Scientist: The target is a Rap1a immunity protein domain-containing protein from Alphaproteobacteria: MMKFNKSLFCMVLTLSAQGLQAQDSEGMKLTSDGRFPMVEELCGLVIGDAFAKLTMLKRQNGSPMSEVMADALDADKTFGLSGTMREMVIDAYERPRFSTKEHRERAVADFANEWMLSCYKAQR

The starting binder is this nanobody: QVQLQESGGGLVQAGGSLRLSCAASGSTELIGSMGWYRQAPGKEREFVAGIIGGVITYYADSVKGRFTISRDNDTVYLQMNSLKPEDTAVYYCAATDKFLFDRPGAVNYWGQGTQVTVSS

This is the structural model for those sequences.
């Protein structure tokens, strides 16, 4: 199954909390004030609102996967996410695309919530 | 359609501070990243700072440590401290449906610009 790998995601978040993350303070930060995000910020704002919501919005609006993946790989490299964005795009494109606004909005919300939930579970 | 409106530019002495604001309106749900570009006289428009989702920030090397970007709903702010004469430029608010927009081709929407002049 090509779904999100909880072990890889957990390793990414654990490594980001280690001392090496502090050395990558060249202005590319997960928070606007430069601190390492608390679990609610990481899982709710970064993973859910900043990344998952936009990724599924693009999927539902019919963006070509190649364009979304290129953007996601840039984000992985820029923020040191160890391929998390790559996996998120794959997951989004495995899911159905809907034709009505109501169903598209529901798909976006569900996708963001699933990634947020996985993030919280990884932080236990 | 998204409309971007800048404010807060002006004249300031070197070493001083300014805070720029940009309000986004219209169909803002597709905005992935917002931020700022600037264009000095005779130069190309250059990336300054961007923010994704309200928490993820990224900066040009020339402004790191001096400028801070932040976002509250559909308004983005640029706090500019320790200003230098070389920061003199028209500052443009920018928005994109991509995660990053550190080059002009990635920008979907531009504001009309606000002048910042730093005197020595």
């Amino acid at each position: 199954m090509m779904k999100f790998n909880k072990s890889l995601f957990c390793m990414v978040l654990t490594l980001s909390a280690q001392g090496l993350q502090a050395q990558d303070s060249e202005g590319m930060k997960l928070t606007s004030d430069g601190r390492f995000p608390m679990v609610e910020e990481l899982c709710g704002l970064v993973i859910g609102d900043a990344f998952a919501k936009l990724t599924m919005l693009k999927r539902q609006n019919g963006s070509p996967m190649s364009e979304v993946m290129a953007d996601a790989l840039d984000a992985d490299k820029t923020f040191g996410l160890s391929g998390t964005m790559r996996e998120m795009v794959i997951d989004a494109y495995e899911r159905p695309r809907f034709s009505t606004k109501e169903h598209r909005e529901r798909a976006v919300a569900d996708f963001a919530n699933e990634w947020m939930l996985s993030c919280y579970k990884a932080q236990r | 359609q998204v409309q971007l409106q800048e404010s807060g530019g002006g004249l300031v002495q070197a070493g001083g501070s300014l805070r720029l604001s940009c309000a986004a309106s219209g169909s803002t749900e597709l905005i992935g990243s917002m931020g700022w570009y600037r264009q000095a006289p005779g130069k190309e428009r250059e990336f300054v700072a961007g923010i994704i989702g309200g928490v993820i920030t990224y900066y040009a090397d020339s402004v790191k440590g001096r400028f801070t970007i932040s976002r509250d709903n559909d308004t983005v702010y640029l706090q500019m401290n320790s200003l230098k004469p070389e920061d003199t430029a028209v500052y443009y608010c920018a928005a994109t449906d991509k995660f990053l927009f550190d080059r002009p081709g990635a920008v979907n929407y531009w504001g009309q610009g606000t002048q910042v002049t730093v005197s020595s």

Every structure and binding outcome here is computed, and none is measured.

The first round makes L30E and F99R. Binder Leu30 touches target Leu57, while Phe99 sits among target Phe51, Leu54, Asp71, Ala72, Ala75 and Met85. Does the pair improve or worsen predicted binding?

Colleague: It worsens it greatly, and no reliable binding arrangement emerges. Putting charges against a largely hydrophobic surface is probably costly. The starting design remains the parent, the best design so far, on which each round builds.

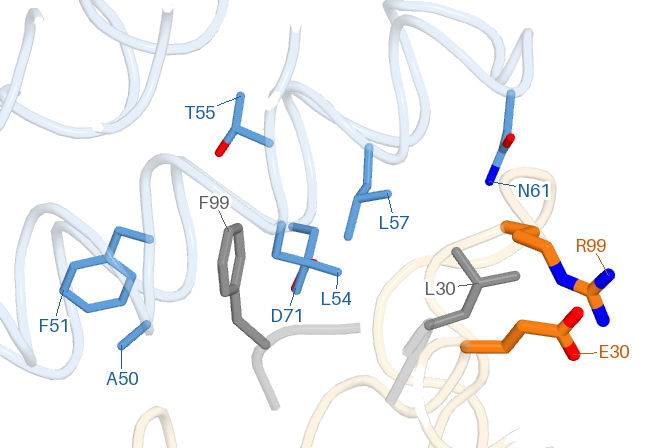
F99R and L30E overlaid on the parent's pose near target Phe51, Leu54 and Leu57, with old side chains gray, new ones orange and target residues blue. Only one of the repeated predictions is pictured each time, with dashes for its possible hydrogen bonds; the text counts only contacts that most of the models share.

Scientist: Binder Val55 touches target Leu45, and Ile56 touches target Leu30, Val46, Phe51 and Phe79. Is predicted binding enhanced by V55A with I56H?

Colleague: No, diminished, so the parent stays. The binder shifts: Ala55 keeps Leu45, while His56 touches target Phe36 and Val46 and hydrogen-bonds to Glu41. That bond may not repay the lost hydrophobic contacts.

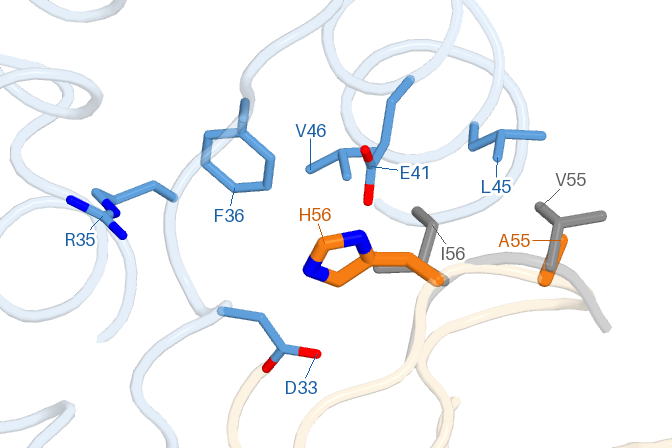
I56H and V55A near target Phe36, Glu41, Leu45 and Val46.

Scientist: Back to binder Leu30, beside target Leu57, and Phe99, in the pocket around target Phe51. Do L30W and F99W make the modelled binder stickier?

Colleague: Yes, stickier, and this becomes the parent. Trp30 spans target Leu57, Lys58 and Asn61. Trp99 keeps most pocket contacts, adds target Thr55 and hydrogen-bonds to the backbone of Ala50. Larger rings and an indole NH, which phenylalanine lacks, plausibly help, though neither mutation can take sole credit.

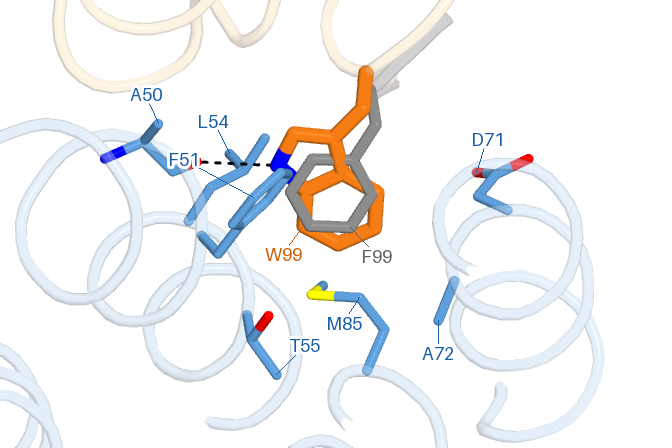
F99W among target Ala50, Phe51, Leu54, Thr55 and Met85.

Scientist: Binder Asp97 has a backbone hydrogen bond with target Lys58, and Leu100 rests on target Asp74, Thr78 and Phe79. What happens to binding with D97M and L100D?

Colleague: It is predicted to fall sharply, so neither is kept. The binder has no dependable placement. Asp100 might repel target Asp74, and Met97 removes a negative charge near Lys58.

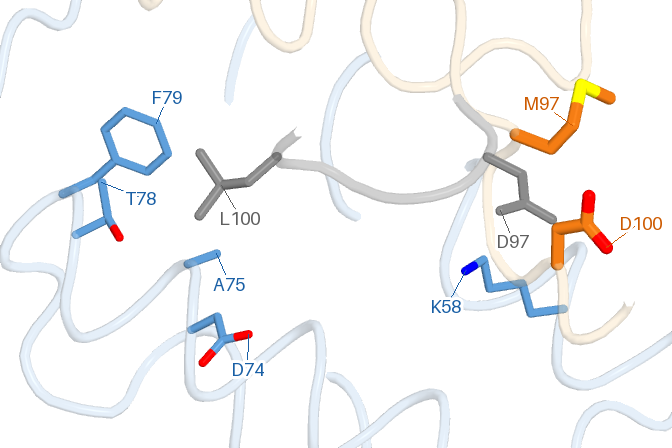
L100D and D97M overlaid on the parent's pose near target Lys58, Asp74 and Phe79.

Scientist: Are W99D and L100W predicted to strengthen or weaken binding? Binder Trp99 fills the target's Phe51 pocket, and Leu100 lies against its Thr78 and Phe79.

Colleague: To weaken it severely, and the parent stands. No convincing complex forms in the prediction. Aspartate would leave the pocket mostly empty and bury a charge, and Trp100 may add crowding.

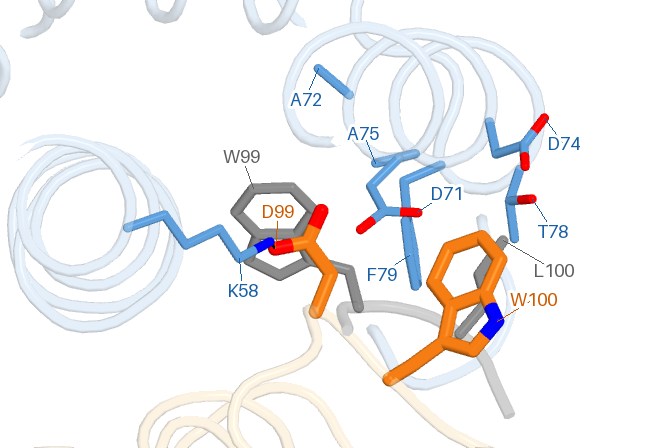
W99D and L100W near target Asp71, Asp74 and Phe79.

Scientist: Binder Ile52 and Leu100 both touch target Phe79. Can you tell me whether I52R with L100M improves or worsens predicted binding?

Colleague: It worsens it by a wide margin, and both are dropped. The new contacts are too uncertain to read. Methionine resembles leucine, so I suspect the long, charged arginine beside that aromatic ring.

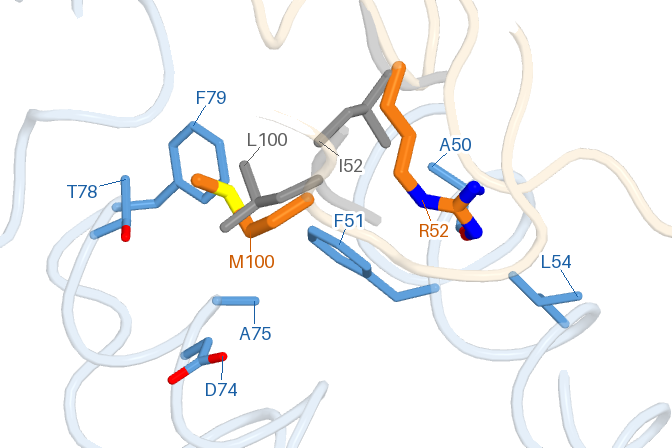
L100M and I52R near target Phe51, Thr78 and Phe79.

Scientist: Binder Val55 touches target Leu45 and now pairs its backbone with Thr31 and Ser32. Leu100 still meets target Asp74, Thr78 and Phe79. Is modelled binding enhanced by V55P and L100I?

Colleague: No, essentially unaltered, and the parent is retained. Pro55 keeps Leu45 but loses both backbone bonds, and Ile100 keeps Thr78 and Phe79. The contacts don't explain why the losses cost so little.

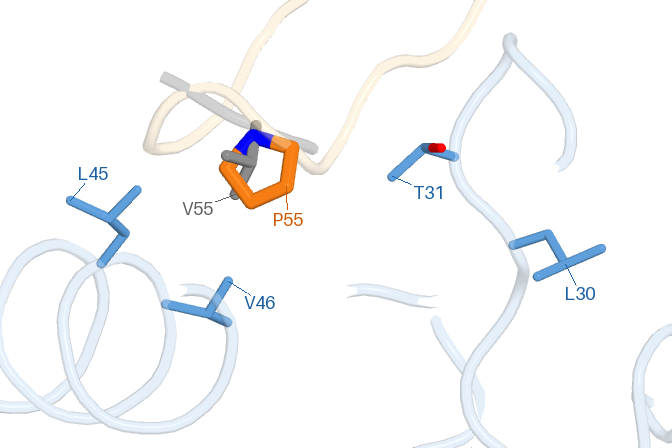
V55P near target Thr31, Leu45 and Val46.

Scientist: Binder Lys98 lies against target Asp71, with Leu100 farther along the same target helix. Are K98N and L100V expected to make the binder stickier?

Colleague: No, about equally sticky, so neither carries forward. Asn98 still meets Asp71, and Val100 touches target Asp74, Ala75 and Thr78. Both positions seem to tolerate a smaller side chain.

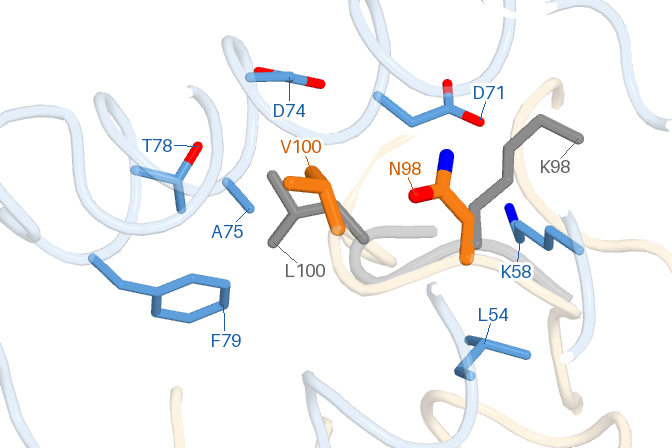
L100V and K98N near target Asp71, Asp74, Ala75 and Thr78.

Scientist: Binder Ile52 contacts target Phe79, and Thr57 contacts target Ser32. What happens to binding with I52L and T57A?

Colleague: It is predicted to go up, giving a new parent. Leu52 reaches target Ala50 and Phe51 as well as Phe79. Ala57 keeps Ser32 and forms a backbone-to-backbone hydrogen bond with target Leu30. Binder Ile56 loses target Leu30 and Phe51, but leucine's fit and the backbone pairing may together outweigh that.

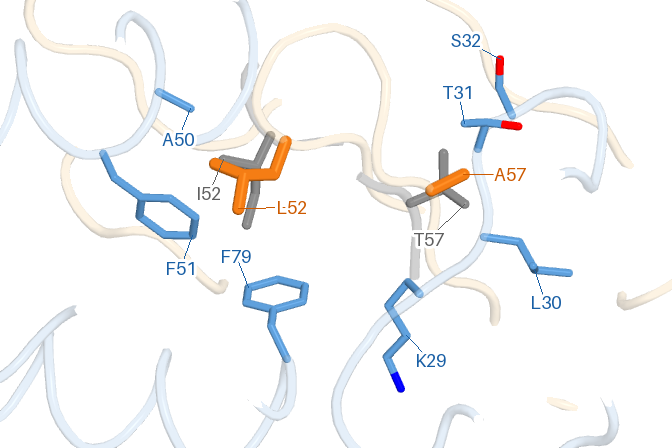
T57A and I52L near target Leu30, Ser32, Ala50, Phe51 and Phe79.

Scientist: Binder Ile56 now touches target Lys29, Val46 and Phe79, and Asp97 bonds with target Lys58. Are I56V and D97E predicted to strengthen or weaken binding?

Colleague: Neither; it stays about the same, and the parent holds. Val56 keeps Val46 and Phe79, Glu97 keeps the backbone bond, and binder Lys98 gains a salt bridge with target Asp71. These conservative mutations apparently preserve what matters.

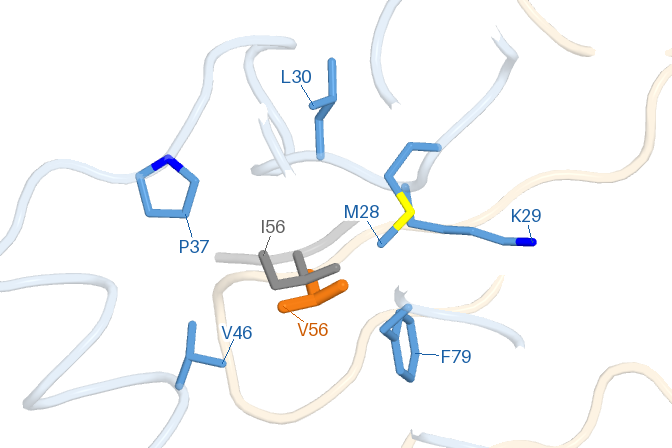
I56V near target Lys29, Val46 and Phe79.

Scientist: Binder Leu100 sits on target Asp74, Thr78 and Phe79, while Asp102 has no lasting target contact. Does L100N with D102S improve or worsen computed binding?

Colleague: It improves it, and both join the parent. Asn100 hydrogen-bonds to Asp74 and Thr78 while staying against Thr78 and Phe79. A neutral amide plausibly suits this partly polar patch. Ser102 has no regular partner either, but removing a negative charge could also help near an acidic helix.

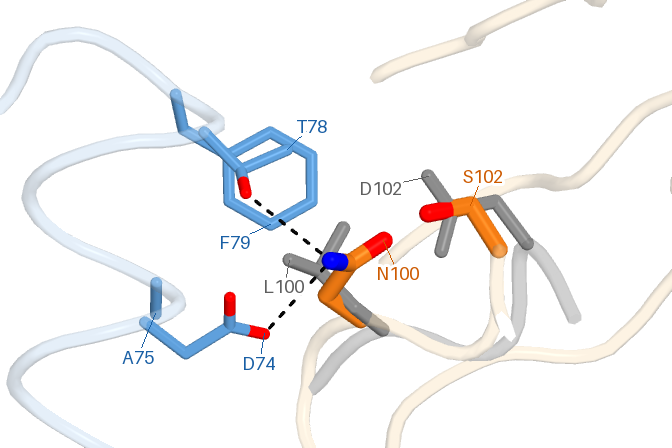
L100N and D102S with target Asp74, Thr78 and Phe79.

Scientist: Binder Gly53 only grazes target Leu45 and Ala50, and Lys98 meets target Asp71. Do G53A and K98F make the modelled binder stickier?

Colleague: No, far less sticky, so both are discarded. Ala53 touches target Leu45 and Val46. Phe98 touches target Asp71 and Lys58, while binder Trp99 loses Lys58. An aromatic ring may be a poor substitute for a positive charge beside Asp71.

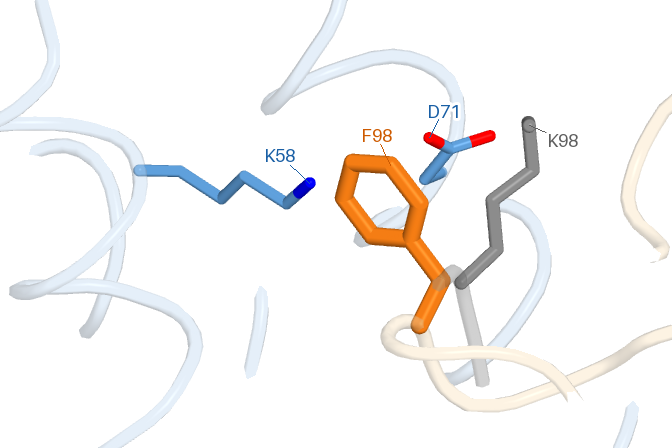
K98F beside target Lys58 and Asp71.

Scientist: What happens to binding when K98F comes with V107K? Binder Lys98 has that contact with target Asp71, and Val107 has no consistent partner.

Colleague: It is expected to drop steeply, leaving the parent in place. Phe98 stays against Asp71, and Lys107 makes no stable contact. Binder Arg103 gains a salt bridge with Asp71, apparently without compensating. Suspicion falls on K98F, although it isn't tested alone.

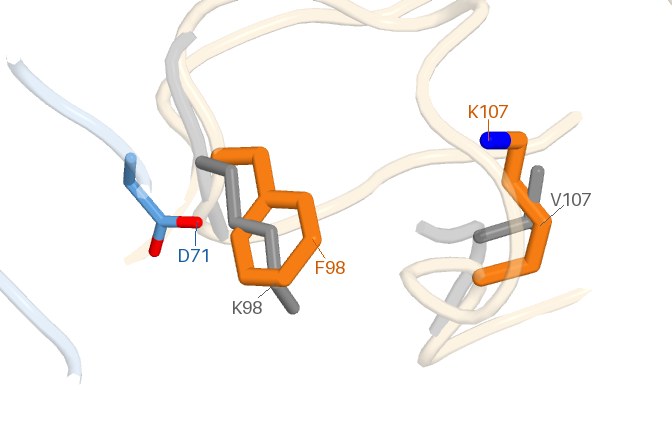
K98F and V107K with target Asp71.

Scientist: Binder Glu29 brushes target Leu54 and Leu57, and Gly32 just reaches Leu54. Are E29L and G32S predicted to strengthen or weaken binding?

Colleague: Neither, so the parent is unchanged. Leu29 settles against target Lys53 and Leu57, while Ser32 only skims target Ala50 and Leu54. These positions may be too peripheral to matter much.

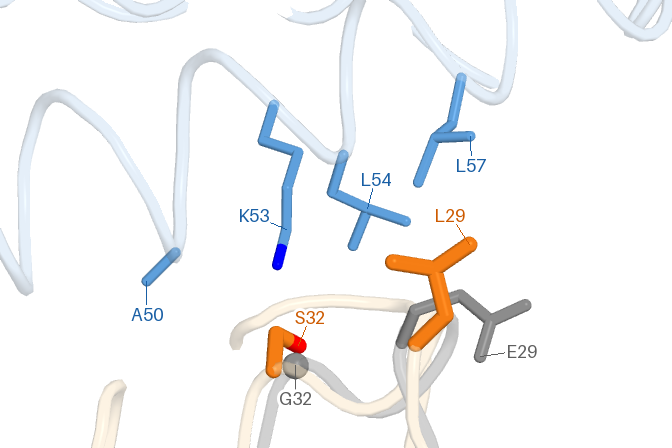
E29L and G32S near target Ala50, Lys53, Leu54 and Leu57.

Scientist: Binder Asp97 bonds with target Lys58, and Trp99 fills the pocket and bonds to target Ala50. Does D97M with W99F improve or worsen predicted binding?

Colleague: It worsens it drastically, with no trustworthy placement, and neither is kept. Phenylalanine cannot make the indole's hydrogen bond. Still, the starting design docks with Phe99, and both variants carrying Met97 fare badly, so losing the acid may matter too.

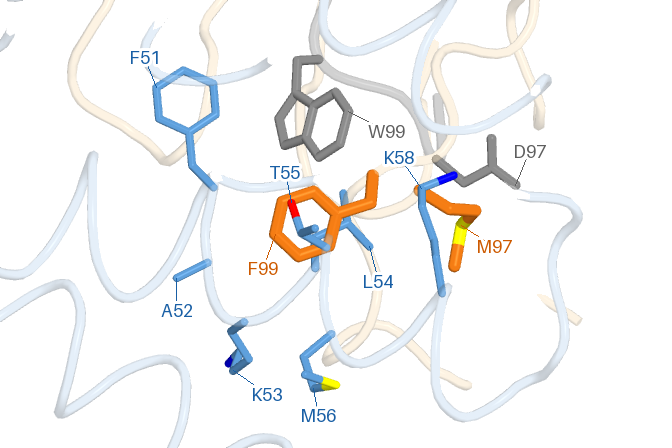
W99F and D97M overlaid on the parent's pose near target Phe51, Leu54, Thr55 and Lys58.

Scientist: Is computed binding enhanced by G53A with D97E? Binder Gly53 lies lightly against target Leu45 and Ala50, and Asp97 has its bond with target Lys58.

Colleague: No, essentially unaltered, and the parent remains. Ala53 touches target Val46, and Glu97 preserves the bond and the charge. Alanine seems tolerable here, which further implicates K98F in their earlier pairing.

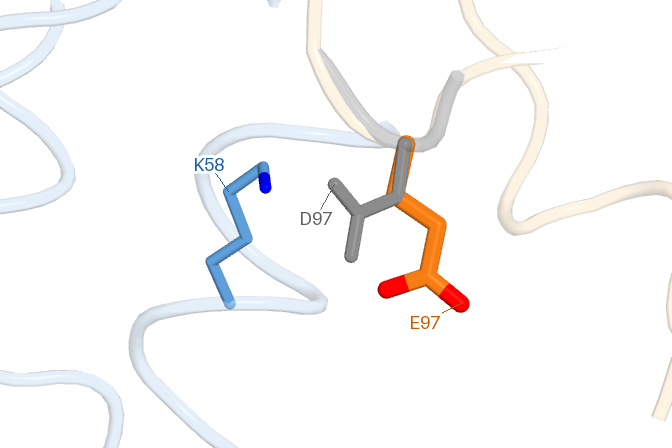
D97E beside target Lys58.

Scientist: Take binder Gly53 again, at the edge of target Leu45 and Ala50, and Trp99, bonded to that alanine's backbone. Do G53I and W99Y make the modelled binder stickier?

Colleague: No, much less sticky, so both are dropped. Ile53 touches Ala50, and Tyr99 stays in the pocket but bonds to target Thr55 instead. Binder Leu52 loses target Phe79, and Ala57 loses its bond with target Leu30. Bulk at 53 may displace that loop, or tyrosine may fit the pocket less well.

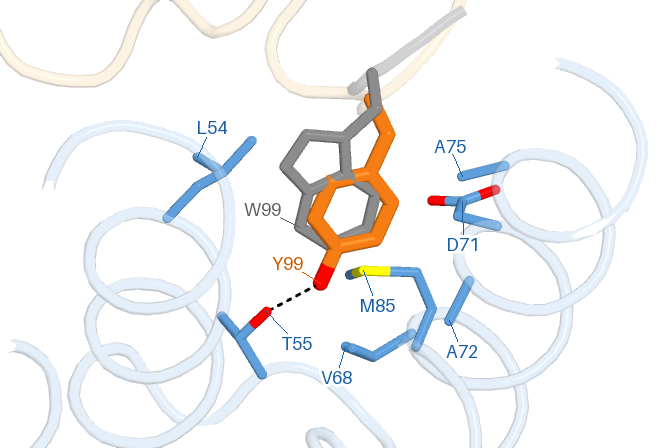
W99Y among target Leu54, Thr55, Asp71 and Met85.

Scientist: Binder Leu52 touches target Ala50, Phe51 and Phe79, and Lys98 touches target Asp71. Are L52V and K98F predicted to strengthen or weaken binding?

Colleague: To weaken it, so the parent stays. Val52 no longer reaches Ala50, Phe98 remains against Asp71, and binder Asn100 loses Phe79 while gaining packing against target Asp74. Both the shorter side chain and the missing charge could contribute.

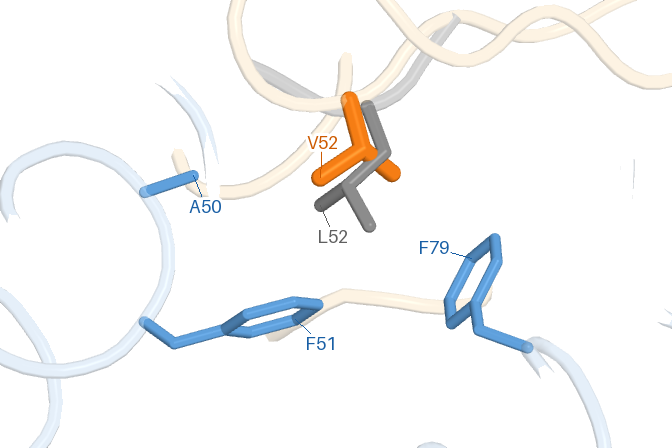
L52V near target Ala50, Phe51 and Phe79.

Scientist: Which design is best overall?

Colleague: The one carrying L30W, I52L, T57A, F99W, L100N and D102S. Its interface is confidently modelled, and it is predicted to bind far better than the start: QVQLQESGGGLVQAGGSLRLSCAASGSTEWIGSMGWYRQAPGKEREFVAGILGGVIAYYADSVKGRFTISRDNDTVYLQMNSLKPEDTAVYYCAATDKWNFSRPGAVNYWGQGTQVTVSS

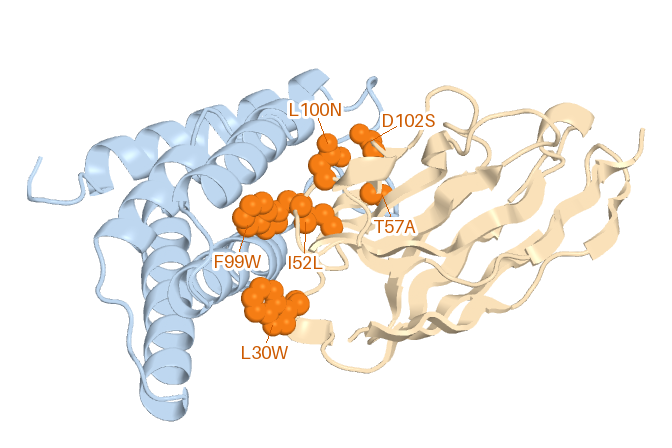
The whole final complex, with the target pale blue, the binder pale orange and side chains that differ from the start as orange spheres.

Scientist: What does this target want from a binder?

Colleague: The predictions favor a hydrophobic core with matched polar edges, though paired mutations leave individual contributions uncertain. At the center, binder Trp99 fills the pocket lined by target Phe51, Leu54 and Met85 and bonds to the Ala50 backbone. Binder Trp30 covers target Leu57, Lys58 and Asn61. Leucine at 52 and an aliphatic side chain at 56 meet target Phe79, while binder Val55 and Ala57 pair with the backbone of target Ser32 and Leu30.

At the edges, they favor an acid at binder position 97 near target Lys58, lysine or asparagine at 98 beside target Asp71, and asparagine at 100, alongside Ser102, to bond with target Asp74 and Thr78. They argue against charges at binder positions 52 and 99, histidine at 56, methionine at 97, phenylalanine at 98, aspartate at 100 and a bulky side chain at 53.